# Tuning a minibinder against argininosuccinate lyase

A lone tryptophan sits in a loop of the target, surrounded by asparagines and acidic residues. The protein is annotated as argininosuccinate lyase from Paracoccaceae, and the sequence used here may be just one domain of it.

Target sequence: MIGRSAFTVVALAAMTLPALADDVTFTLSNMSSADLTEFYASPVGNDNWEENILGGGVLSAGASGEVTINGAQGCDYDLRMVFADGDVVEDSSNICDTATYTIQ

Starting minibinder, 75 residues: QPEQTVRYRRRGELSPRERAARRRRAAKKAAKAAALRAGASFALEPYNVYMRIFNPDGSTEDIPQPQYREVLVPQ

Modelled complex:
């Protein structure tokens, strides 16, 4: 019986690094007549809104913002929008599939 | 499809999507409460969100906004 020497090739470089969540970028377009003063995006499985993404800034009526989430937790996100008049809109989006999220 | 639209609404009416989102958040809150009672624990992990604003007058504004998310601590 002829045995073959088996080389176990450890292809460590062919294996990916531990999976990290990818960055997700989408456009938030304020096509409403009201200024947006707070914006939140929180993944499903999170029971708080986290930090206001606008910080102290404003997404004015007619403005748009390119939002990048470094290391998104999946694609399903809840959104919260607070306007200068105090109105609040909440929604959900698949941020991986949504290039533009438009308020109107 | 690449575009999603929400209407800026006035007092009292929720769209079907807004109602579904609120139900989903309530369900997740209940599930988290149940997990905590069963002995799960969560830690905060920092991550970054960044927004670049393009104003109608052509000006731009860059907003780096650090975030913190809950992650399950292995038992």
């Amino acid at each position: 019986m002829i045995g073959r020497s088996a080389f176990t090739v450890v292809a460590l470089a062919a294996m990916t690094l531990p999976a990290l969540a990818d960055d997700v970028t989408f456009t938030l377009s304020n096509m409403s007549s009201a200024d947006l003063t707070e914006f939140y995006a929180s993944p499903v499985g999170n029971d708080n809104w986290e930090e206001n993404i606008l910080g102290g800034g404003v997404l004015s009526a007619g403005a748009s913002g390119e939002v990048t989430i470094n290391g998104a937790q999946g694609c399903d996100y809840d959104l919260r929008m607070v306007f200068a008049d105090g109105d609040v809109v909440e929604d959900s989006s698949n941020i991986c599939d949504t290039a533009t999220y438009t308020i109107q | 499809q690449p575009e999603q639209t929400v209407r800026y609404r006035r007092r009292g009416e929720l769209s079907p999507r807004e109602r579904a989102a609120r139900r989903r958040r309530a369900a997740k809150k209940a599930a988290k409460a149940a997990a905590l009672r069963a002995g799960a624990s969560f830690a905060l992990e920092p991550y970054n969100v960044y927004m670049r604003i393009f104003n109608p007058d052509g000006s731009t504004e860059d907003i780096p906004q650090p975030q913190y998310r809950e992650v399950l601590v292995p038992q």

The binder's helix lies against that tryptophan, target W49. Its first strand pairs with the target's last strand, its second runs along target residues S64 to N70, and its third crosses the loop around target I53. Each step makes one or more swaps in the running best binder. All structures and binding outcomes here come from computation, and none has been measured.

1. What do K28->A, E61->M and Q65->A do together? The design ranks higher and becomes the running best. In the helix, A28 keeps the lysine's contact with target G45 and adds target D47. In the third strand, A65 rests on target I53 as the glutamine did, while position 61 goes from grazing target G57 to no lasting contact. Small nonpolar side chains may suit these close approaches, but no single swap can take the credit. The gain comes even though binder R10 loses its salt bridge to target D85.

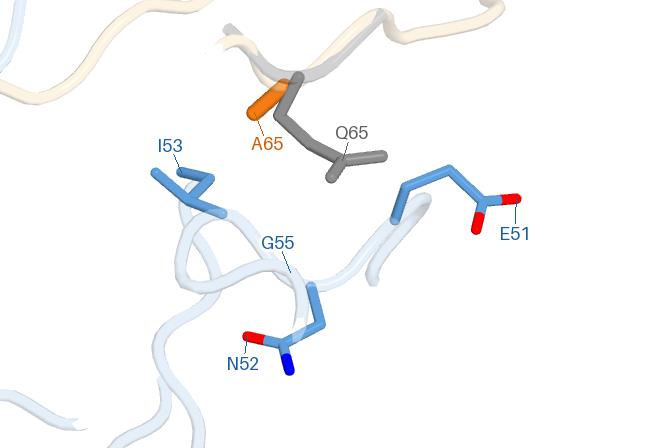
Q65->A beside target E51, N52, I53 and G55, with the old side chain in gray, the new one in orange and target residues in blue. Here and below, any dashes link polar atoms that lie close in one sampled model; the description keeps to bonds found in a majority of the models.

2. Does R7->H, in the first strand, make a difference? The ranking hardly moves, and the swap is dropped. Arginine only brushes target V89 and Q104, and histidine only the latter, so there seems to be little to lose. A new hydrogen bond from binder Y8 to target D87 brings no clear benefit.

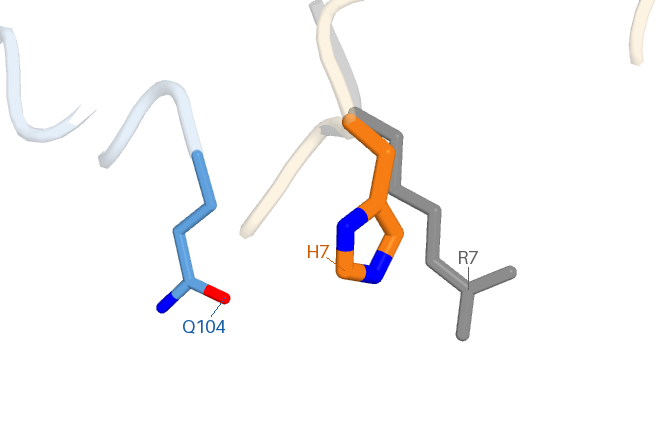
R7->H next to target Q104.

3. How does F54->Y fare in the second strand? It ranks about level, so F54 stays. Both residues make a backbone hydrogen bond with target S64, and tyrosine's extra hydroxyl finds no partner on the target.

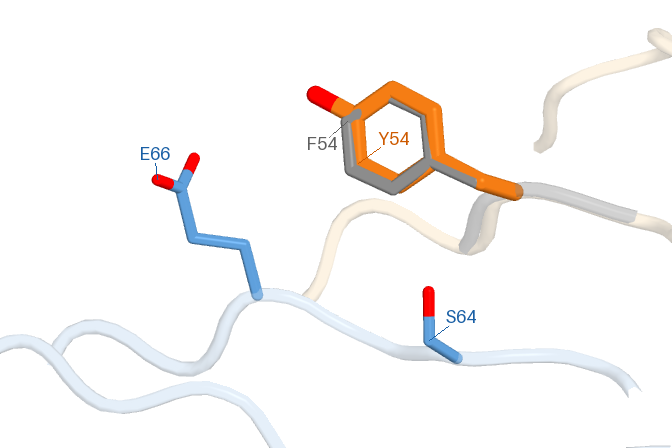
F54->Y with target S64 and E66.

4. What if the second strand takes V49->M, R52->A and F54->M? The trio is predicted to diminish binding sharply and is discarded. Positions 52 and 54 keep their backbone bonds to target E66 and S64. Binder V49 nestles against target I53 and I69, and the longer methionine also reaches target A41. Crowding there is one possible cause, though alanine, a poor strand former, could also contribute.

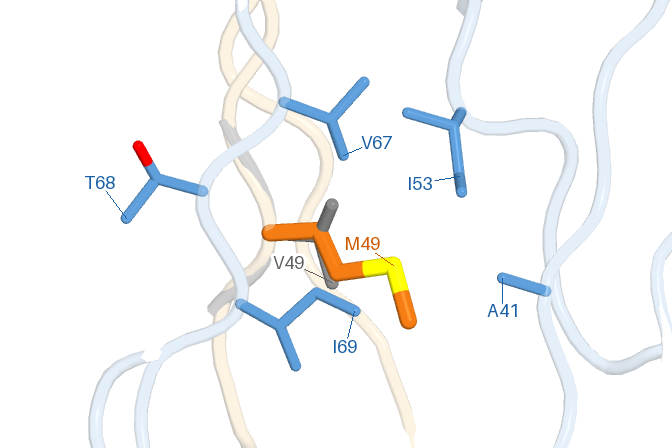
V49->M among target A41, I53, V67 and I69.

5. Where do E3->H, N48->S and Y50->Q leave the design? It ranks much as before, and the running best stands. In the first strand, H3 still leans on target T100 but lacks the glutamate's hydrogen bond to target T102. In the second, S48 and Q50 preserve the backbone bonds to target N70 and T68, and Q50 adds packing against the latter. Pairing through the main chain may explain why these side chains can vary.

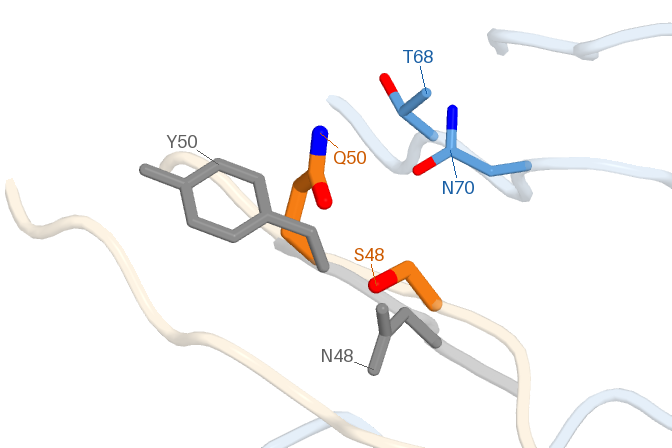
Y50->Q and N48->S opposite target T68 and N70.

6. What comes of Q4->M, R25->Y and R69->N? This design ranks far lower and is set aside. Binder Q4 hydrogen bonds to target D91, S92 and S93 and pairs with the backbone of target T100 and T102. Methionine loses all these bonds, merely resting on target T100. In the helix, Y25 stays against target W49 but gives up the salt bridge to target D78, while N69 keeps target Q73 and loses target G71. Binder residues 2, 3 and 6 also shed contacts, so a loosened first strand is a likely cause, though the swaps are not tested separately.

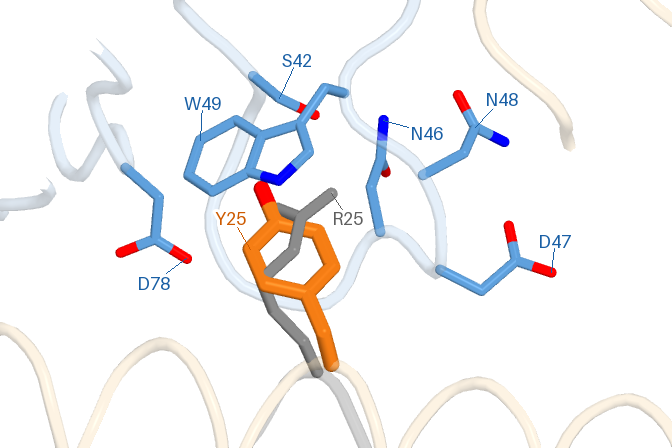
R25->Y with target S42, N46, D47, N48, W49 and D78.

7. How does the binder respond to T5->S, V6->E and Q67->E? Predicted binding is greatly diminished, and none is kept. Binder V6 sits among target V89, Y101 and I103, whereas E6 holds no stable contact. S5 moves from target Q104 to target Y101 and T102, suggesting that the strand has slipped. In the third strand, E67 loses the glutamine's hold on target E51. A charge on a hydrophobic patch and an acid beside another acid could both be costly.

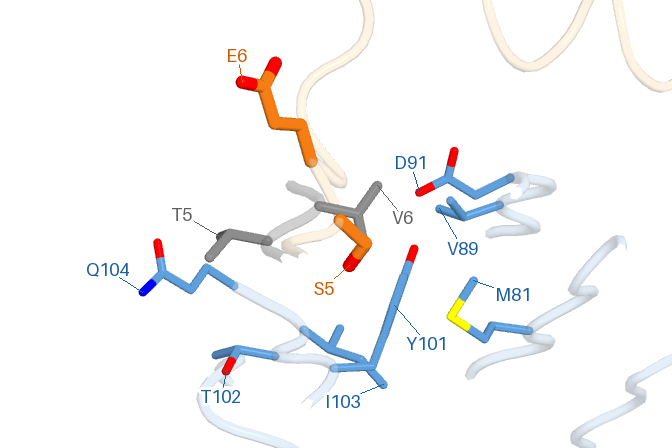
V6->E and T5->S near target V89, Y101, T102, I103 and Q104.

8. What happens with V49->Y, M51->F and Y68->K? The result ranks far lower, leaving the running best in place. Beforehand, binder V49 and M51 cover a hydrophobic patch that includes target I53, L54, V67 and I69, while Y68 just skims target E50. The variant cannot be placed reliably on the target, so its contacts are unknown. Two aromatic rings may be more than the patch can hold.

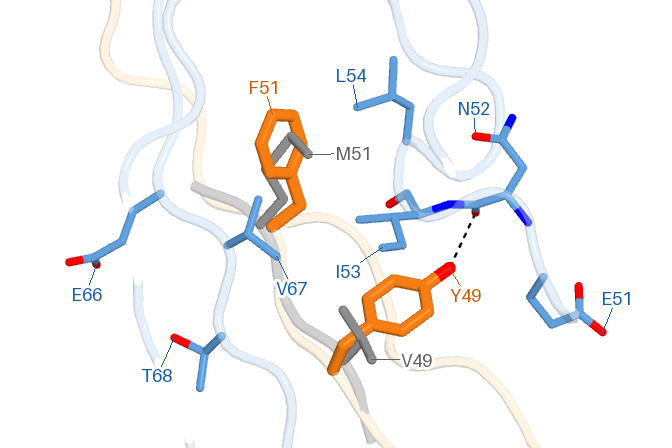
M51->F and V49->Y with target I53, L54, V67 and their neighbors.

9. What is the effect of T5->V, R7->S and Y8->R? Together they are predicted to boost binding, and all three join the running best. In the loop after the first strand, Y8 offered a hydrogen bond to target D85. R8 forms salt bridges with both target D85 and D87, still lies against target F83, and adds target I103. V5 keeps the threonine's contact with target Q104, and position 7 remains barely involved. Matching a positive charge to two acids is the most plausible gain, although R8 is not tested alone.

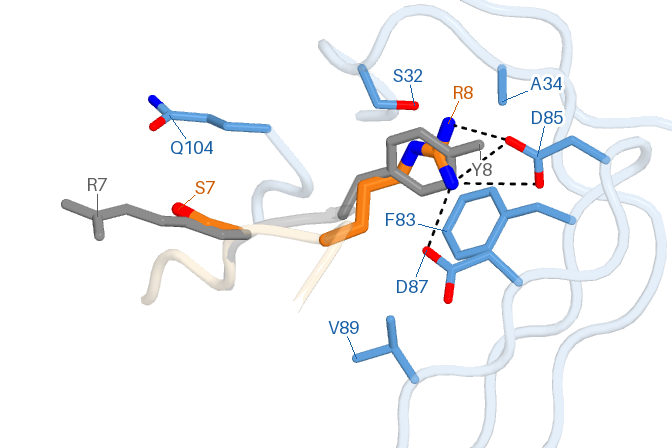
Y8->R and R7->S near target S32, F83, D85, D87 and Q104.

10. Do P2->I, E18->G and F54->E shift the ranking? Not appreciably, and they are left behind. I2 keeps the proline's backbone bonds to target A99 and T100 and adds one to target D97, while E54 still pairs with target S64. In the helix, G18 removes an acid from beside target E90 but also most of the contact there. Gains and losses may cancel, or each may simply be small.

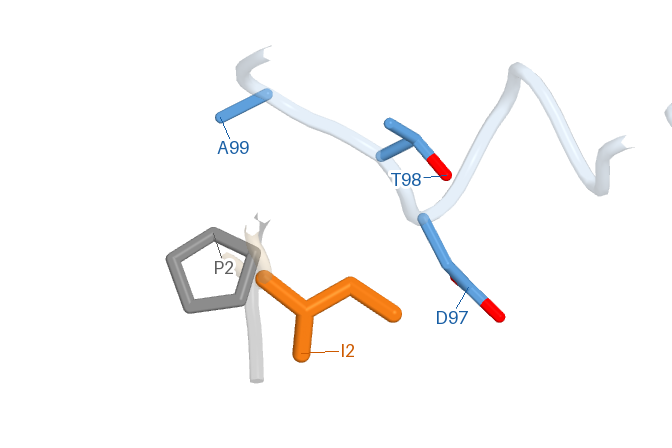
P2->I beside target D97, T98 and A99.

11. And P2->N on its own? Predicted binding is essentially unchanged, so proline remains. Asparagine makes the same backbone bonds to target A99 and T100, suggesting that this loop position works mainly through its main chain.

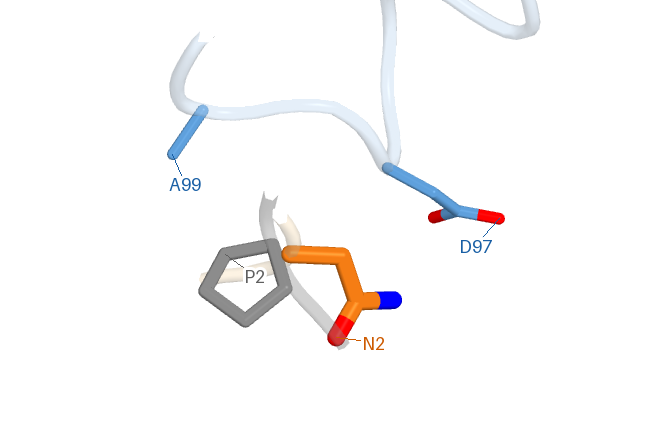
P2->N with target D97 and A99.

12. What does R25->L do in the helix? It ranks alongside the running best and is not adopted. Leucine gives up the arginine's salt bridge to target D78 and hydrogen bonds to target S42 and N48, yet stays against target N48 and W49. Binder A21 and K29 pick up contacts with target D78 and D47, respectively, which may compensate. The salt bridge from position 25 appears dispensable.

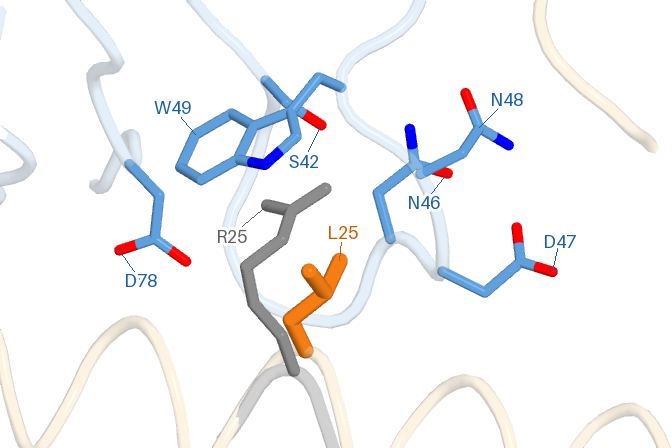
R25->L among target S42, D47, N48, W49 and D78.

13. How does S7->V play out in the first strand? It ranks lower, and serine stays. S7 scarcely meets target Q104, but V7 settles on target Y101 and I103 and pairs with the backbone of target T102 and Q104, all contacts that binder V6 makes in the running best. Binder E3 and V5 change partners too. The strand seems to slide by one residue, perhaps because a second valine competes for the same hydrophobic patch.

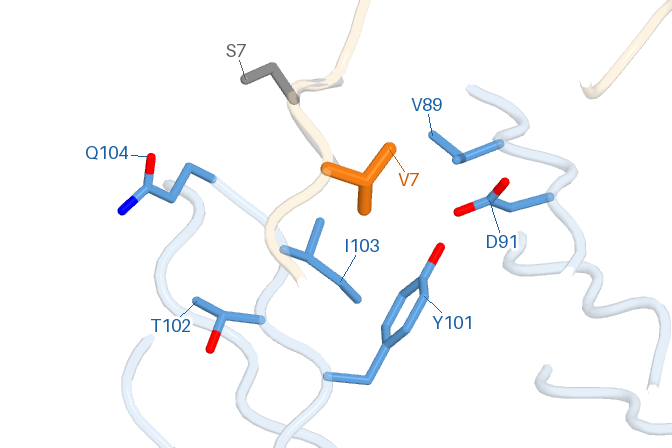
S7->V with target V89, Y101, T102, I103 and Q104.

14. What follows from Q1->K, R17->T and Q67->H? The ranking holds steady, and the running best is unchanged. K1 rests on target A99, where the glutamine only grazed target D97. T17 still touches target D91 but loses the salt bridge, and H67 keeps the hydrogen bond to the backbone of target E51 while adding contact with target E50. The extra packing may offset the lost charge pair.

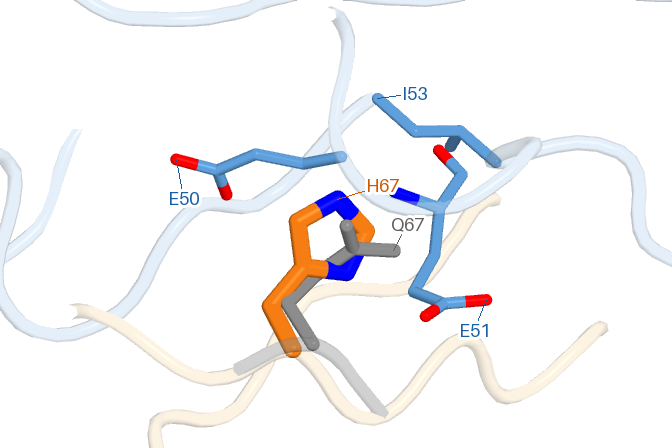
Q67->H beside target E50, E51 and I53.

15. What about E3->D, R24->G and K32->G? They are predicted to diminish binding severely and are rejected. The shorter D3 trades packing on target T100 and T102, and a hydrogen bond to the latter, for a bond to the backbone of target T100. The glycines erase two salt bridges, from binder R24 to target D78 and from binder K32 to target D47, along with packing on target V44. Glycine also tends to destabilize helices. Since position 3 tolerates a change in step 5, the helix swaps are the likelier cause.

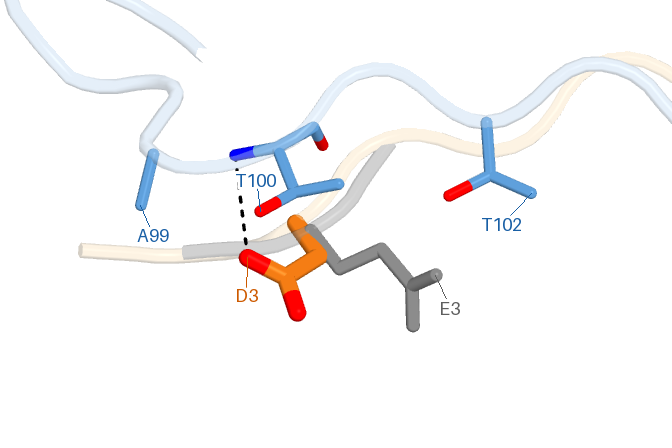
E3->D near target A99, T100 and T102.

16. Does E18->A alter the picture? The design ranks higher and takes over as the running best. Binder E18 holds a negative charge close to target E90, and alanine keeps the contact without the charge. Relief of that repulsion is the likely benefit. Glycine also removes the charge in step 10, alongside other swaps and with no net gain, perhaps because it packs less and supports a helix poorly.

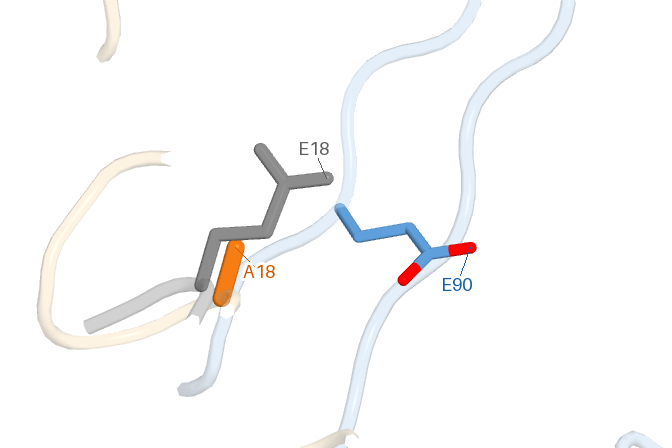
E18->A next to target E90.

The design from step 16 is the best overall. It carries T5->V, R7->S, Y8->R, E18->A, K28->A, E61->M and Q65->A, ranks far higher than the start, and has a confidently predicted interface.

Final sequence: QPEQVVSRRRRGELSPRARAARRRRAAAKAAKAAALRAGASFALEPYNVYMRIFNPDGSTMDIPAPQYREVLVPQ

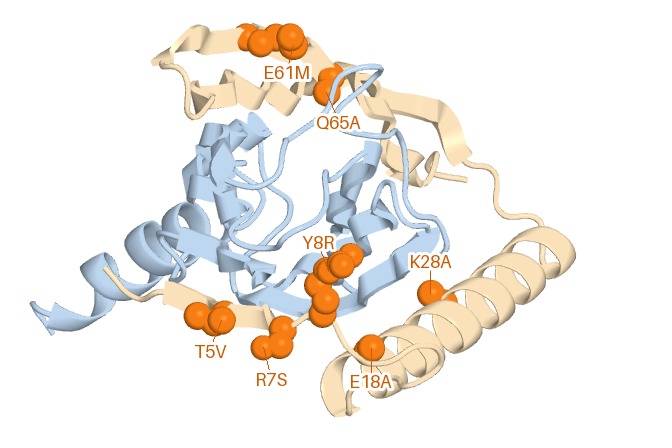
The whole final complex, with the target in pale blue, the binder in pale orange and side chains that differ from the start as orange spheres.

What does this target want from a binder? The predictions favor two strands paired with its own, each anchored by well-fitted side chains. On the first, that means a hydrogen-bonding glutamine at binder position 4, a compact hydrophobic residue at 6 for target V89, Y101 and I103, and a polar residue at 7. On the second, valine at 49 and methionine at 51 suit the patch around target I53. Binder positions 2, 48, 50 and 54 bond through the backbone and tolerate some variety.

Around these anchors, the predictions favor complementing the target's acids: arginine at binder position 8 for target D85 and D87, probably arginine at 24 for target D78, and neutral alanine at 18 beside target E90. Alanine also fits at 28 and 65, and either arginine or leucine at 25 can cover target W49. They argue against a charge at 6, valine at 7, bulkier residues at 49 and 51, glycines replacing the helix's salt bridges, and acids facing acids. Most of these preferences are inferred from grouped swaps, so those at 7, 18 and 25, each tested alone, have the most direct support.